# Antibody mutations against a Klebsiella FimD/PapC domain

The target is a FimD/PapC C-terminal domain-containing protein from Klebsiella.

Target sequence: MKISYQARQGYPLLITVTGAAHPLPFGTEVHDASGRTVGYVGQGGQIYARVEQVRGVLTVRAGEQSCRLAYVLSNGQAETLEQLSLRCE

Starting Fv (heavy chain HC and light chain LC, each numbered sequentially): VH: EVQLVESGGGLVQPGGSLRLSCAASGFTLSSYFIHWVRQAPGKGLEWVGWILELFGTSNYADSVKGRFTISADTSKNTAYLQMNSLRAEDTAVYYCARHASSKSSDSNIYLPRVYWGQGTLVTVSS VL: DIQMTQSPSSLSASVGDRVTITCRASQDISNYLAWYQQKPGKAPKLLIYSASSLESGVPSRFSGSGSGTDFTLTISSLQPEDFATYYCQQLYSEPWTFGQGTKVEIK

A model of the two together, with the target as the first chain:
Amino acid sequence: MKISYQARQGYPLLITVTGAAHPLPFGTEVHDASGRTVGYVGQGGQIYARVEQVRGVLTVRAGEQSCRLAYVLSNGQAETLEQLSLRCE
Amino acid sequence: EVQLVESGGGLVQPGGSLRLSCAASGFTLSSYFIHWVRQAPGKGLEWVGWILELFGTSNYADSVKGRFTISADTSKNTAYLQMNSLRAEDTAVYYCARHASSKSSDSNIYLPRVYWGQGTLVTVSS
Amino acid sequence: DIQMTQSPSSLSASVGDRVTITCRASQDISNYLAWYQQKPGKAPKLLIYSASSLESGVPSRFSGSGSGTDFTLTISSLQPEDFATYYCQQLYSEPWTFGQGTKVEIK
């Protein structure tokens, strides 16, 4: 029997982060407003995340810095990876 | 406790194929970047590639791109390195590794770091 | 690709010595640098992450410093168990490259 990720909850996102002098560190956890880990920083400082709401705030803490990313999904399709460009604030 | 155990290494002829396994315990492998890193005898370390199974994405070093494939089986909590068209220069100890965040004792700061397996030796020789 | 150059390639030292190993990146990598210790036949062991943060369980005689392009690993008082090869690795951009290593040998 093959295990599939088709039943995973939420909306998959690929986020390009702007407004930082250096890419966020690879492998850093990304948290939602409740503090749950919902994703990770990947190649080039991009974020892979899966969120349950069509709008919200994600937080990335790297060293003594934090990066706040407010998002609003345009399509909200759970099967489709939504690509966003968000400013680190 | 976080552990990674590599297996499947051995002797193989040039042009041959071999599949390595990286069995994970203490964490859900599919939720983390899993890397392969190799070390030729008497040489330094070289990154091979990574997989993030949760998002179906991977990447590879140019030296192995097109010949090596990283995959994972979530039911076995195991990652694999499929190595094809092997060359003498692929001879190395192969490690799998996981990135992880850590907290400092005085703050809620998450910083990336890497946990390593113990390695498995692949020898490509006539 | 970002090239990482370690100095020296090897050194001989006595127990109790202060040992300094340097690592230079070919471009600005901020503090995205890790230091590893490796003993023969063993996997690398993480010592320092984010250039200066000490990994849990690593003795305080190890310290890291630097940012940008120039980084230093210091062992303040060398112990018998510290004879090993040390590597730096940049985690700024792919491919994540390593320095060539610095072998620390008993004098």

All structures and binding outcomes here were predicted, not measured.

## HC Phe33Trp/His99Met

HC Phe33Trp/His99Met made the modelled interaction much weaker than that of the starting baseline. Phe33 in CDR-H1 had rested against target Phe26, Gly27 and Val41, and His99 in CDR-H3 also met Phe26. The mutant could not be placed reliably, leaving its contacts unknown.

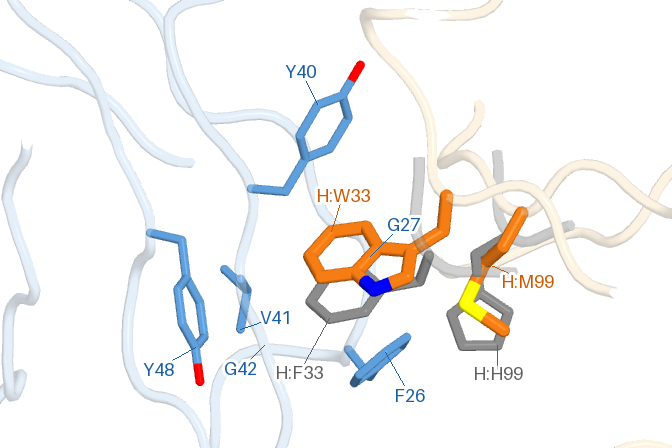
HC Phe33Trp/His99Met, with old side chains in gray, new ones in orange and target residues, including Phe26, Gly27 and Val41, in blue. In every panel, a dashed line is a polar contact in that particular model; a bond that most other predictions lack is treated as absent in the text.

## HC Phe33Tyr/Asn59Phe

HC Phe33Tyr/Asn59Phe was expected to reduce affinity sharply, and its binding geometry was uncertain. Tyrosine added a hydroxyl to a largely nonpolar contact, while phenylalanine could not reproduce the hydrogen bond from CDR-H2 Asn59 to target Gln43. Either could have been responsible.

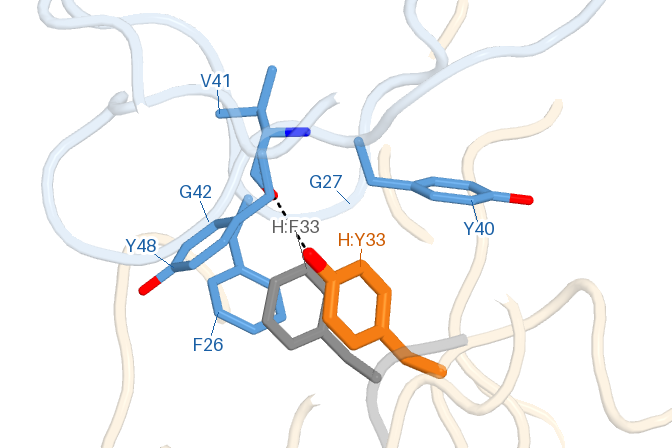
HC Phe33Tyr with target Phe26, Gly27 and Val41.

## HC Phe33Trp

With HC Phe33Trp alone, the modelled interaction became far weaker. No dependable pose emerged, so this mutation sufficed to disrupt the prediction. The space beside target Phe26 and Val41 probably suited a phenyl ring but not the larger indole.

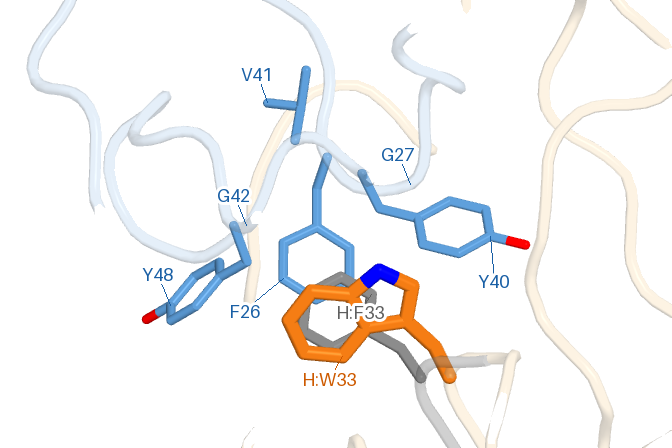
HC Phe33Trp with target Phe26, Val41 and Tyr48.

## HC Ile109Phe

HC Ile109Phe was expected to enhance affinity and became the baseline. In CDR-H3, Ile109 had contacted target Ala62 and Gly63, whereas phenylalanine only grazed Thr28 and Arg61. The benefit may have been indirect: HC Thr57 gained a hydrogen bond to target Tyr48, and HC Tyr110 reached target Pro25.

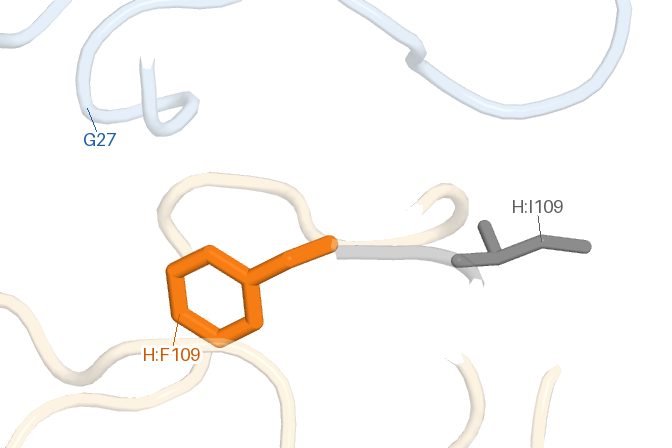
HC Ile109Phe near target Gly27, with the old binder superimposed on the new pose.

## HC Phe55Val/LC Ser30Asn

The modelled interaction grew stronger with HC Phe55Val/LC Ser30Asn, and both mutations were kept. In CDR-H2, valine retained phenylalanine's contacts with target Tyr48 and Ala49, added Pro12 and hydrogen-bonded to Arg50 through its backbone. In CDR-L1, position 30 moved from target His22 to Pro23.

The pose shifted too: HC Trp50 traded target Phe26 for Tyr48, HC Glu53 gained a backbone hydrogen bond to target Arg8, and HC Thr57 lost its new bond. The compact valine may have let its loop settle closer, but neither mutation was tested alone.

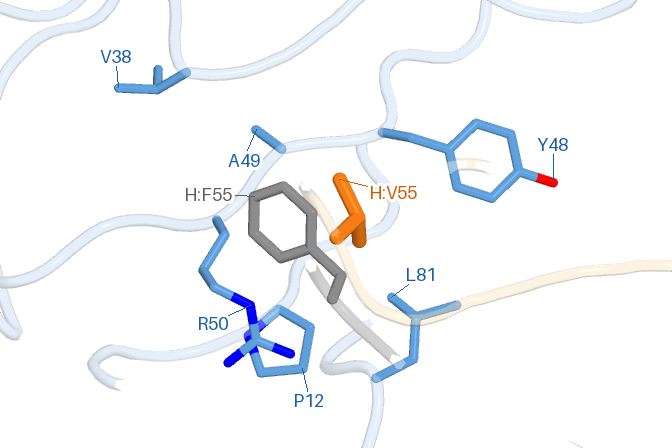
HC Phe55Val with target Pro12, Tyr48, Ala49 and Arg50, with the old binder superimposed on the new pose.

## HC Tyr32Gly/Ser101Gly

HC Tyr32Gly/Ser101Gly was expected to enhance affinity greatly and formed the next baseline. In CDR-H1, Tyr32 had leaned on target Tyr40; Gly32 instead made a backbone hydrogen bond to it, replacing the one from HC Ser31. In CDR-H3, Ser101 had bonded to the target's Gly27 backbone and touched Thr28, but glycine merely brushed both.

HC Phe33 regained target Val41, lost in the previous shift, and HC Leu54 reached target Thr37. Together, the glycines plausibly allowed a closer approach to this strand.

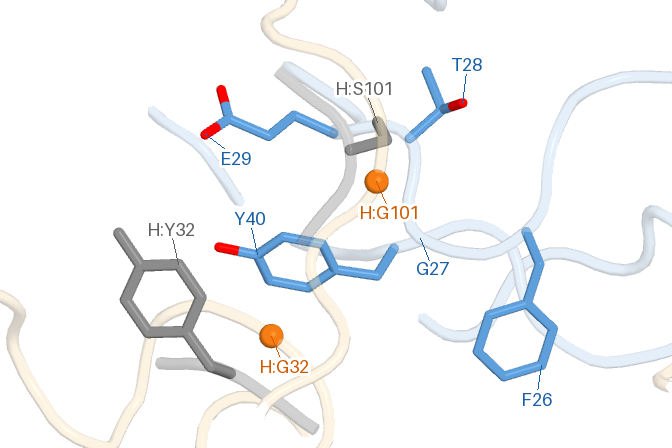
HC Tyr32Gly/Ser101Gly with target Gly27, Thr28 and Tyr40.

## HC Val55Leu/His99Gln

HC Val55Leu/His99Gln left the modelled interaction much weaker. Leucine kept valine's nonpolar contacts but lost the backbone hydrogen bond to target Arg50. Glutamine stayed against target Phe26 and added a bond to its backbone, yet HC Phe33 lost target Val41, Gly42 and Tyr48. The new bond apparently could not offset those losses.

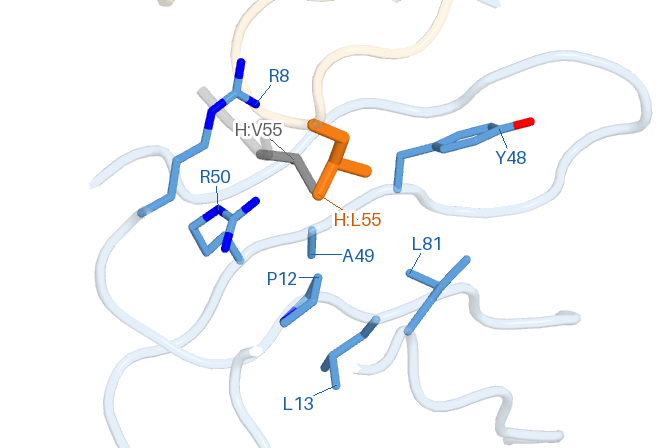
HC Val55Leu with target Pro12, Tyr48, Ala49 and Arg50.

## HC Ser30Tyr/Ala100Tyr

Introducing HC Ser30Tyr/Ala100Tyr was expected to reduce affinity. Position 30 in CDR-H1 still only skimmed target Tyr40, while position 100 in CDR-H3 stayed marginally near Gly27 and lost its faint Tyr40 contact. Neither ring found a real partner, though the contacts did not clearly explain the decline.

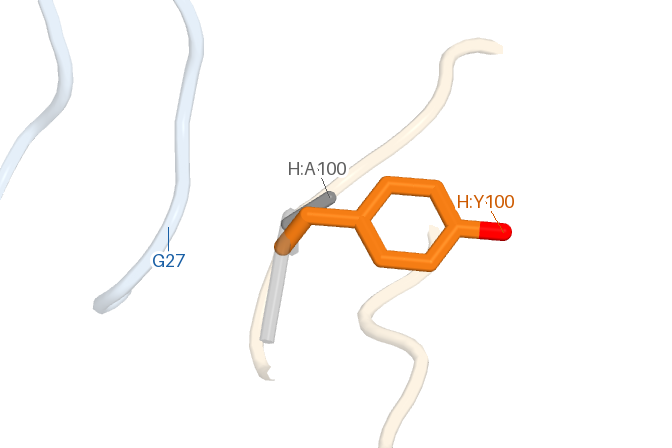
HC Ala100Tyr near target Gly27.

## HC Ser104Ala/LC Glu94Leu

HC Ser104Ala/LC Glu94Leu left the modelled interaction essentially unchanged, so the baseline stood. Neither serine nor alanine at this CDR-H3 position engaged the target consistently. In CDR-L3, leucine met target Gln43 more fully than glutamate had, but nonpolar contact with a polar side chain may have offered little.

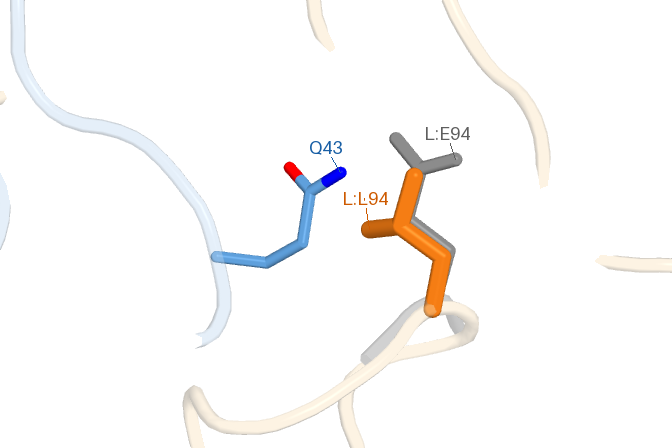
LC Glu94Leu with target Gln43.

## HC Leu52Met/Thr57Phe

The CDR-H2 mutant HC Leu52Met/Thr57Phe had a weaker modelled interaction. Methionine kept leucine's contacts with target Tyr40 and Tyr48 and added Gly39. Phenylalanine abandoned threonine's partner, target Tyr48, for Pro12 and Leu81, while HC Val55 lost Pro12. The ring may simply have displaced a neighbour from that hydrophobic patch.

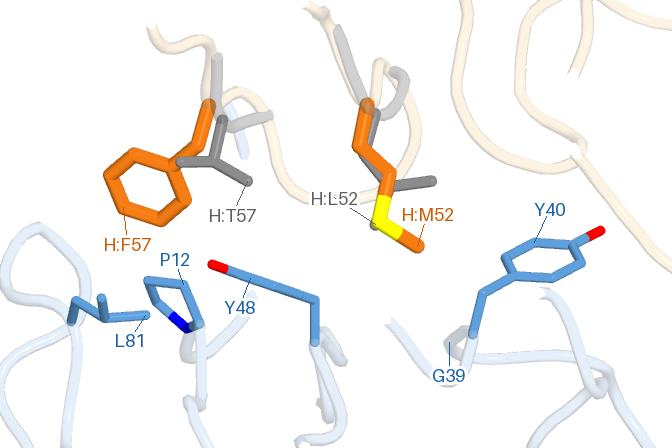
HC Leu52Met/Thr57Phe with target Pro12, Tyr40, Tyr48 and Leu81.

## HC Gly32Leu/Val55Ile

HC Gly32Leu/Val55Ile was expected to reduce affinity substantially. Leucine lay against target Tyr40, and the backbone hydrogen bond reverted to HC Ser31, echoing the earlier Tyr32 arrangement. Isoleucine preserved the bond to target Arg50 but lost Pro12. HC Leu54 and Thr57 also let go of target Thr37 and Tyr48, respectively, suggesting that added bulk had undone the close fit.

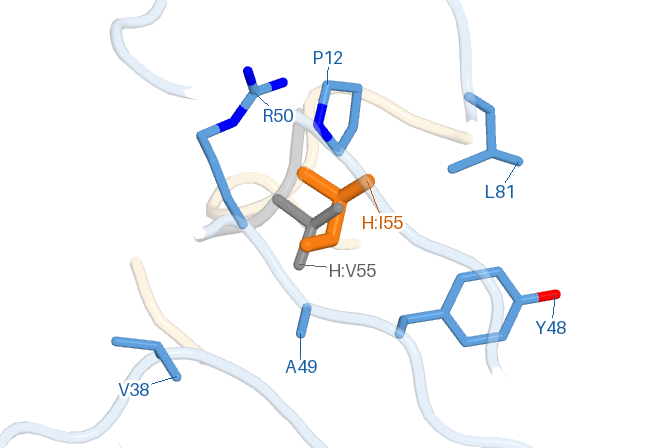
HC Val55Ile with target Pro12, Tyr48, Ala49 and Arg50.

## HC Leu54Asn/LC Tyr32Gln

With HC Leu54Asn/LC Tyr32Gln, the modelled interaction weakened. In CDR-H2, leucine had covered target Thr37, Val38 and Tyr40; the polar asparagine kept only Tyr40. In CDR-L1, tyrosine had spanned target Pro23, Leu24, Gly44 and Gly45, hydrogen-bonding to the Leu24 and Gly45 backbones. Glutamine touched only Pro23 and Gly44, without those bonds. Both losses could have mattered.

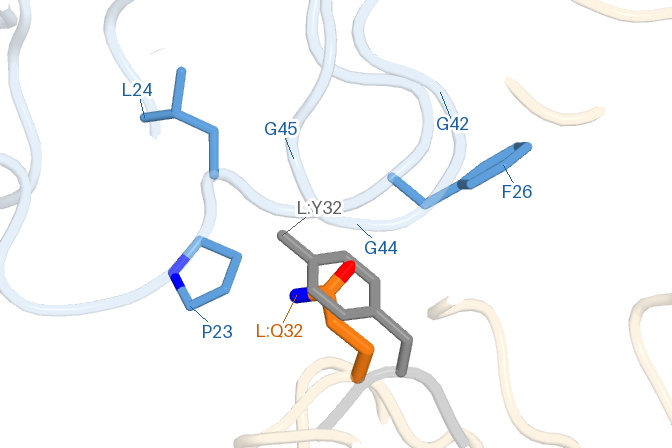
LC Tyr32Gln with target Pro23, Leu24, Gly44 and Gly45.

## HC Gly56Arg/Ser102Phe

HC Gly56Arg/Ser102Phe was expected to reduce affinity. In CDR-H2, glycine had hardly reached target Arg8; arginine formed a salt bridge with Glu79 but sat near the positive Arg8 and Arg50. In CDR-H3, the previously unengaged position 102 gained contacts with target Gly27 and Thr28 and backbone bonds to Gly27 and Glu29. Repulsion, plus the loss of HC Val55's bond to target Arg50, may have outweighed these gains.

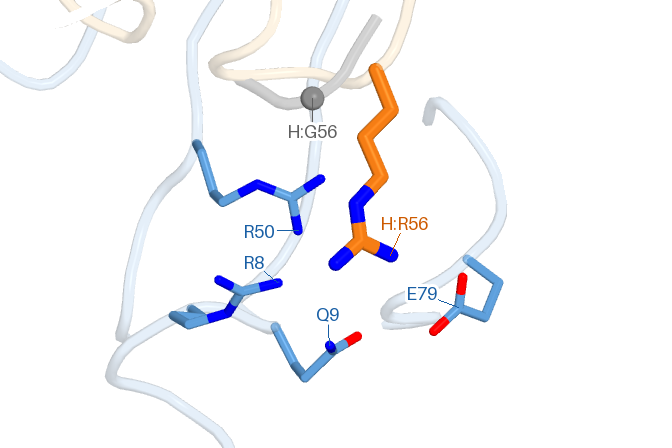
HC Gly56Arg with target Arg8, Arg50 and Glu79.

## HC Gly32Asp/LC Tyr92Phe

A far weaker modelled interaction followed HC Gly32Asp/LC Tyr92Phe. Aspartate lost glycine's bond to target Tyr40 and found no stable partner. In CDR-L3, phenylalanine kept tyrosine's backbone bond to target Gly44 but not its packing there. The pose moved, and CDR-H2 shed contacts with target Pro12, Thr37 and Tyr48. Crowding at HC position 32 was again a plausible, though unisolated, cause.

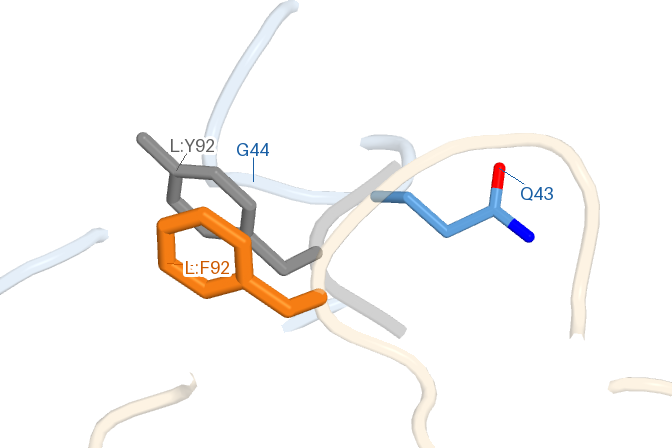
LC Tyr92Phe with target Gln43 and Gly44.

## HC Ser30Arg

HC Ser30Arg was expected to leave affinity about the same and was not kept. Like serine and tyrosine before it, arginine made only glancing contact with target Tyr40, suggesting a peripheral position.

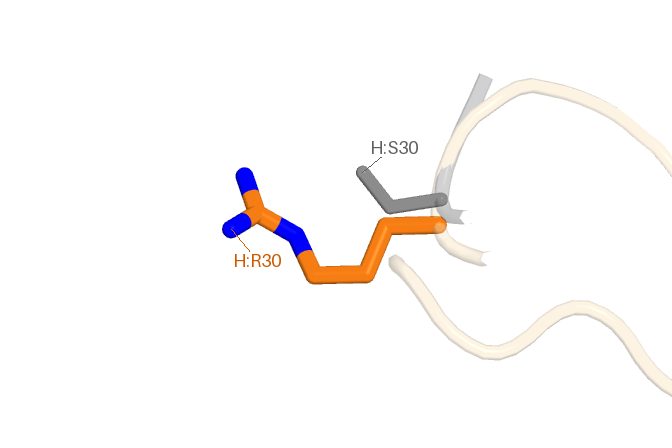
HC Ser30Arg, with no target residue near enough to be drawn.

## LC Asn31Val/Ser50Leu

The modelled interaction held steady with LC Asn31Val/Ser50Leu, as did the baseline. Valine in CDR-L1 retained asparagine's contact with target Pro23. In CDR-L2, leucine settled against target Pro23 and Pro25, where serine had only brushed Pro25. However, LC Tyr32 exchanged its bonds to the target's Leu24 and Gly45 backbones for one to Gly44, perhaps cancelling the added hydrophobic contact.

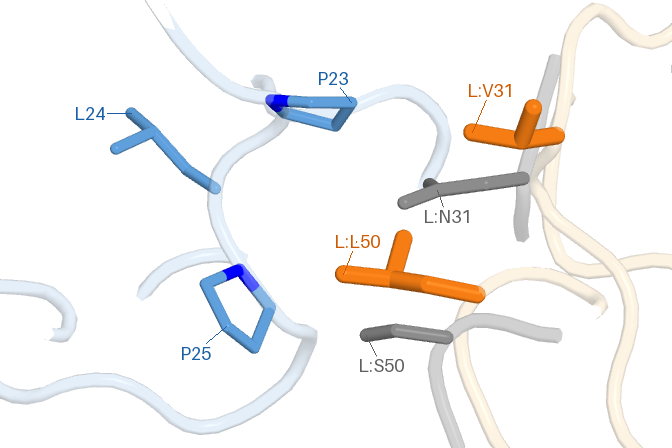
LC Asn31Val/Ser50Leu with target Pro23, Leu24 and Pro25.

## The resulting design

The best design carried HC Tyr32Gly/Phe55Val/Ser101Gly/Ile109Phe and LC Ser30Asn. Its interface was confidently modelled, and its predicted interaction was much stronger than the starting antibody's.

Final sequence: VH: EVQLVESGGGLVQPGGSLRLSCAASGFTLSSGFIHWVRQAPGKGLEWVGWILELVGTSNYADSVKGRFTISADTSKNTAYLQMNSLRAEDTAVYYCARHAGSKSSDSNFYLPRVYWGQGTLVTVSS VL: DIQMTQSPSSLSASVGDRVTITCRASQDINNYLAWYQQKPGKAPKLLIYSASSLESGVPSRFSGSGSGTDFTLTISSLQPEDFATYYCQQLYSEPWTFGQGTKVEIK

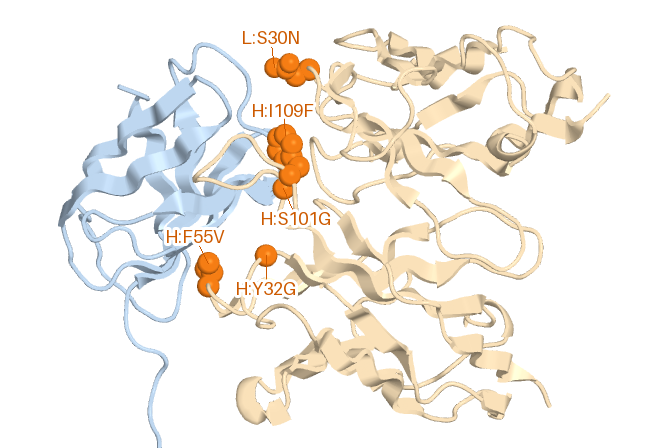
The final complex, with the target in pale blue, the binder in pale orange and side chains that differ from the start as orange spheres.

## What this target wants from a binder

The predictions favored a close fit around target Phe26, Tyr40 and Tyr48. HC Phe33 contacted all three, and phenylalanine appeared to be the size that fitted. HC His35, HC His99, LC Leu91 and LC Trp96 also surrounded target Phe26.

Along the target's strands, they favored nonpolar HC Leu52 and Leu54, compact HC Val55 and Thr57, and HC Gly32, which arrived alongside Gly101. Backbone hydrogen bonds tied HC Gly32 to target Tyr40 and HC Val55 to target Arg50, while HC Glu53 formed a salt bridge with target Arg8. LC Tyr32 supplied a ring and hydrogen bonds to the target loop around Pro23 and to Gly45.

The predictions argued against tryptophan at HC 33 and, less certainly because those mutations came in pairs, against a side chain at HC 32, bulk at HC 55 or 57, and positive charge near target Arg8 and Arg50. Extra contacts at the rim brought no predicted gain when established ones were lost.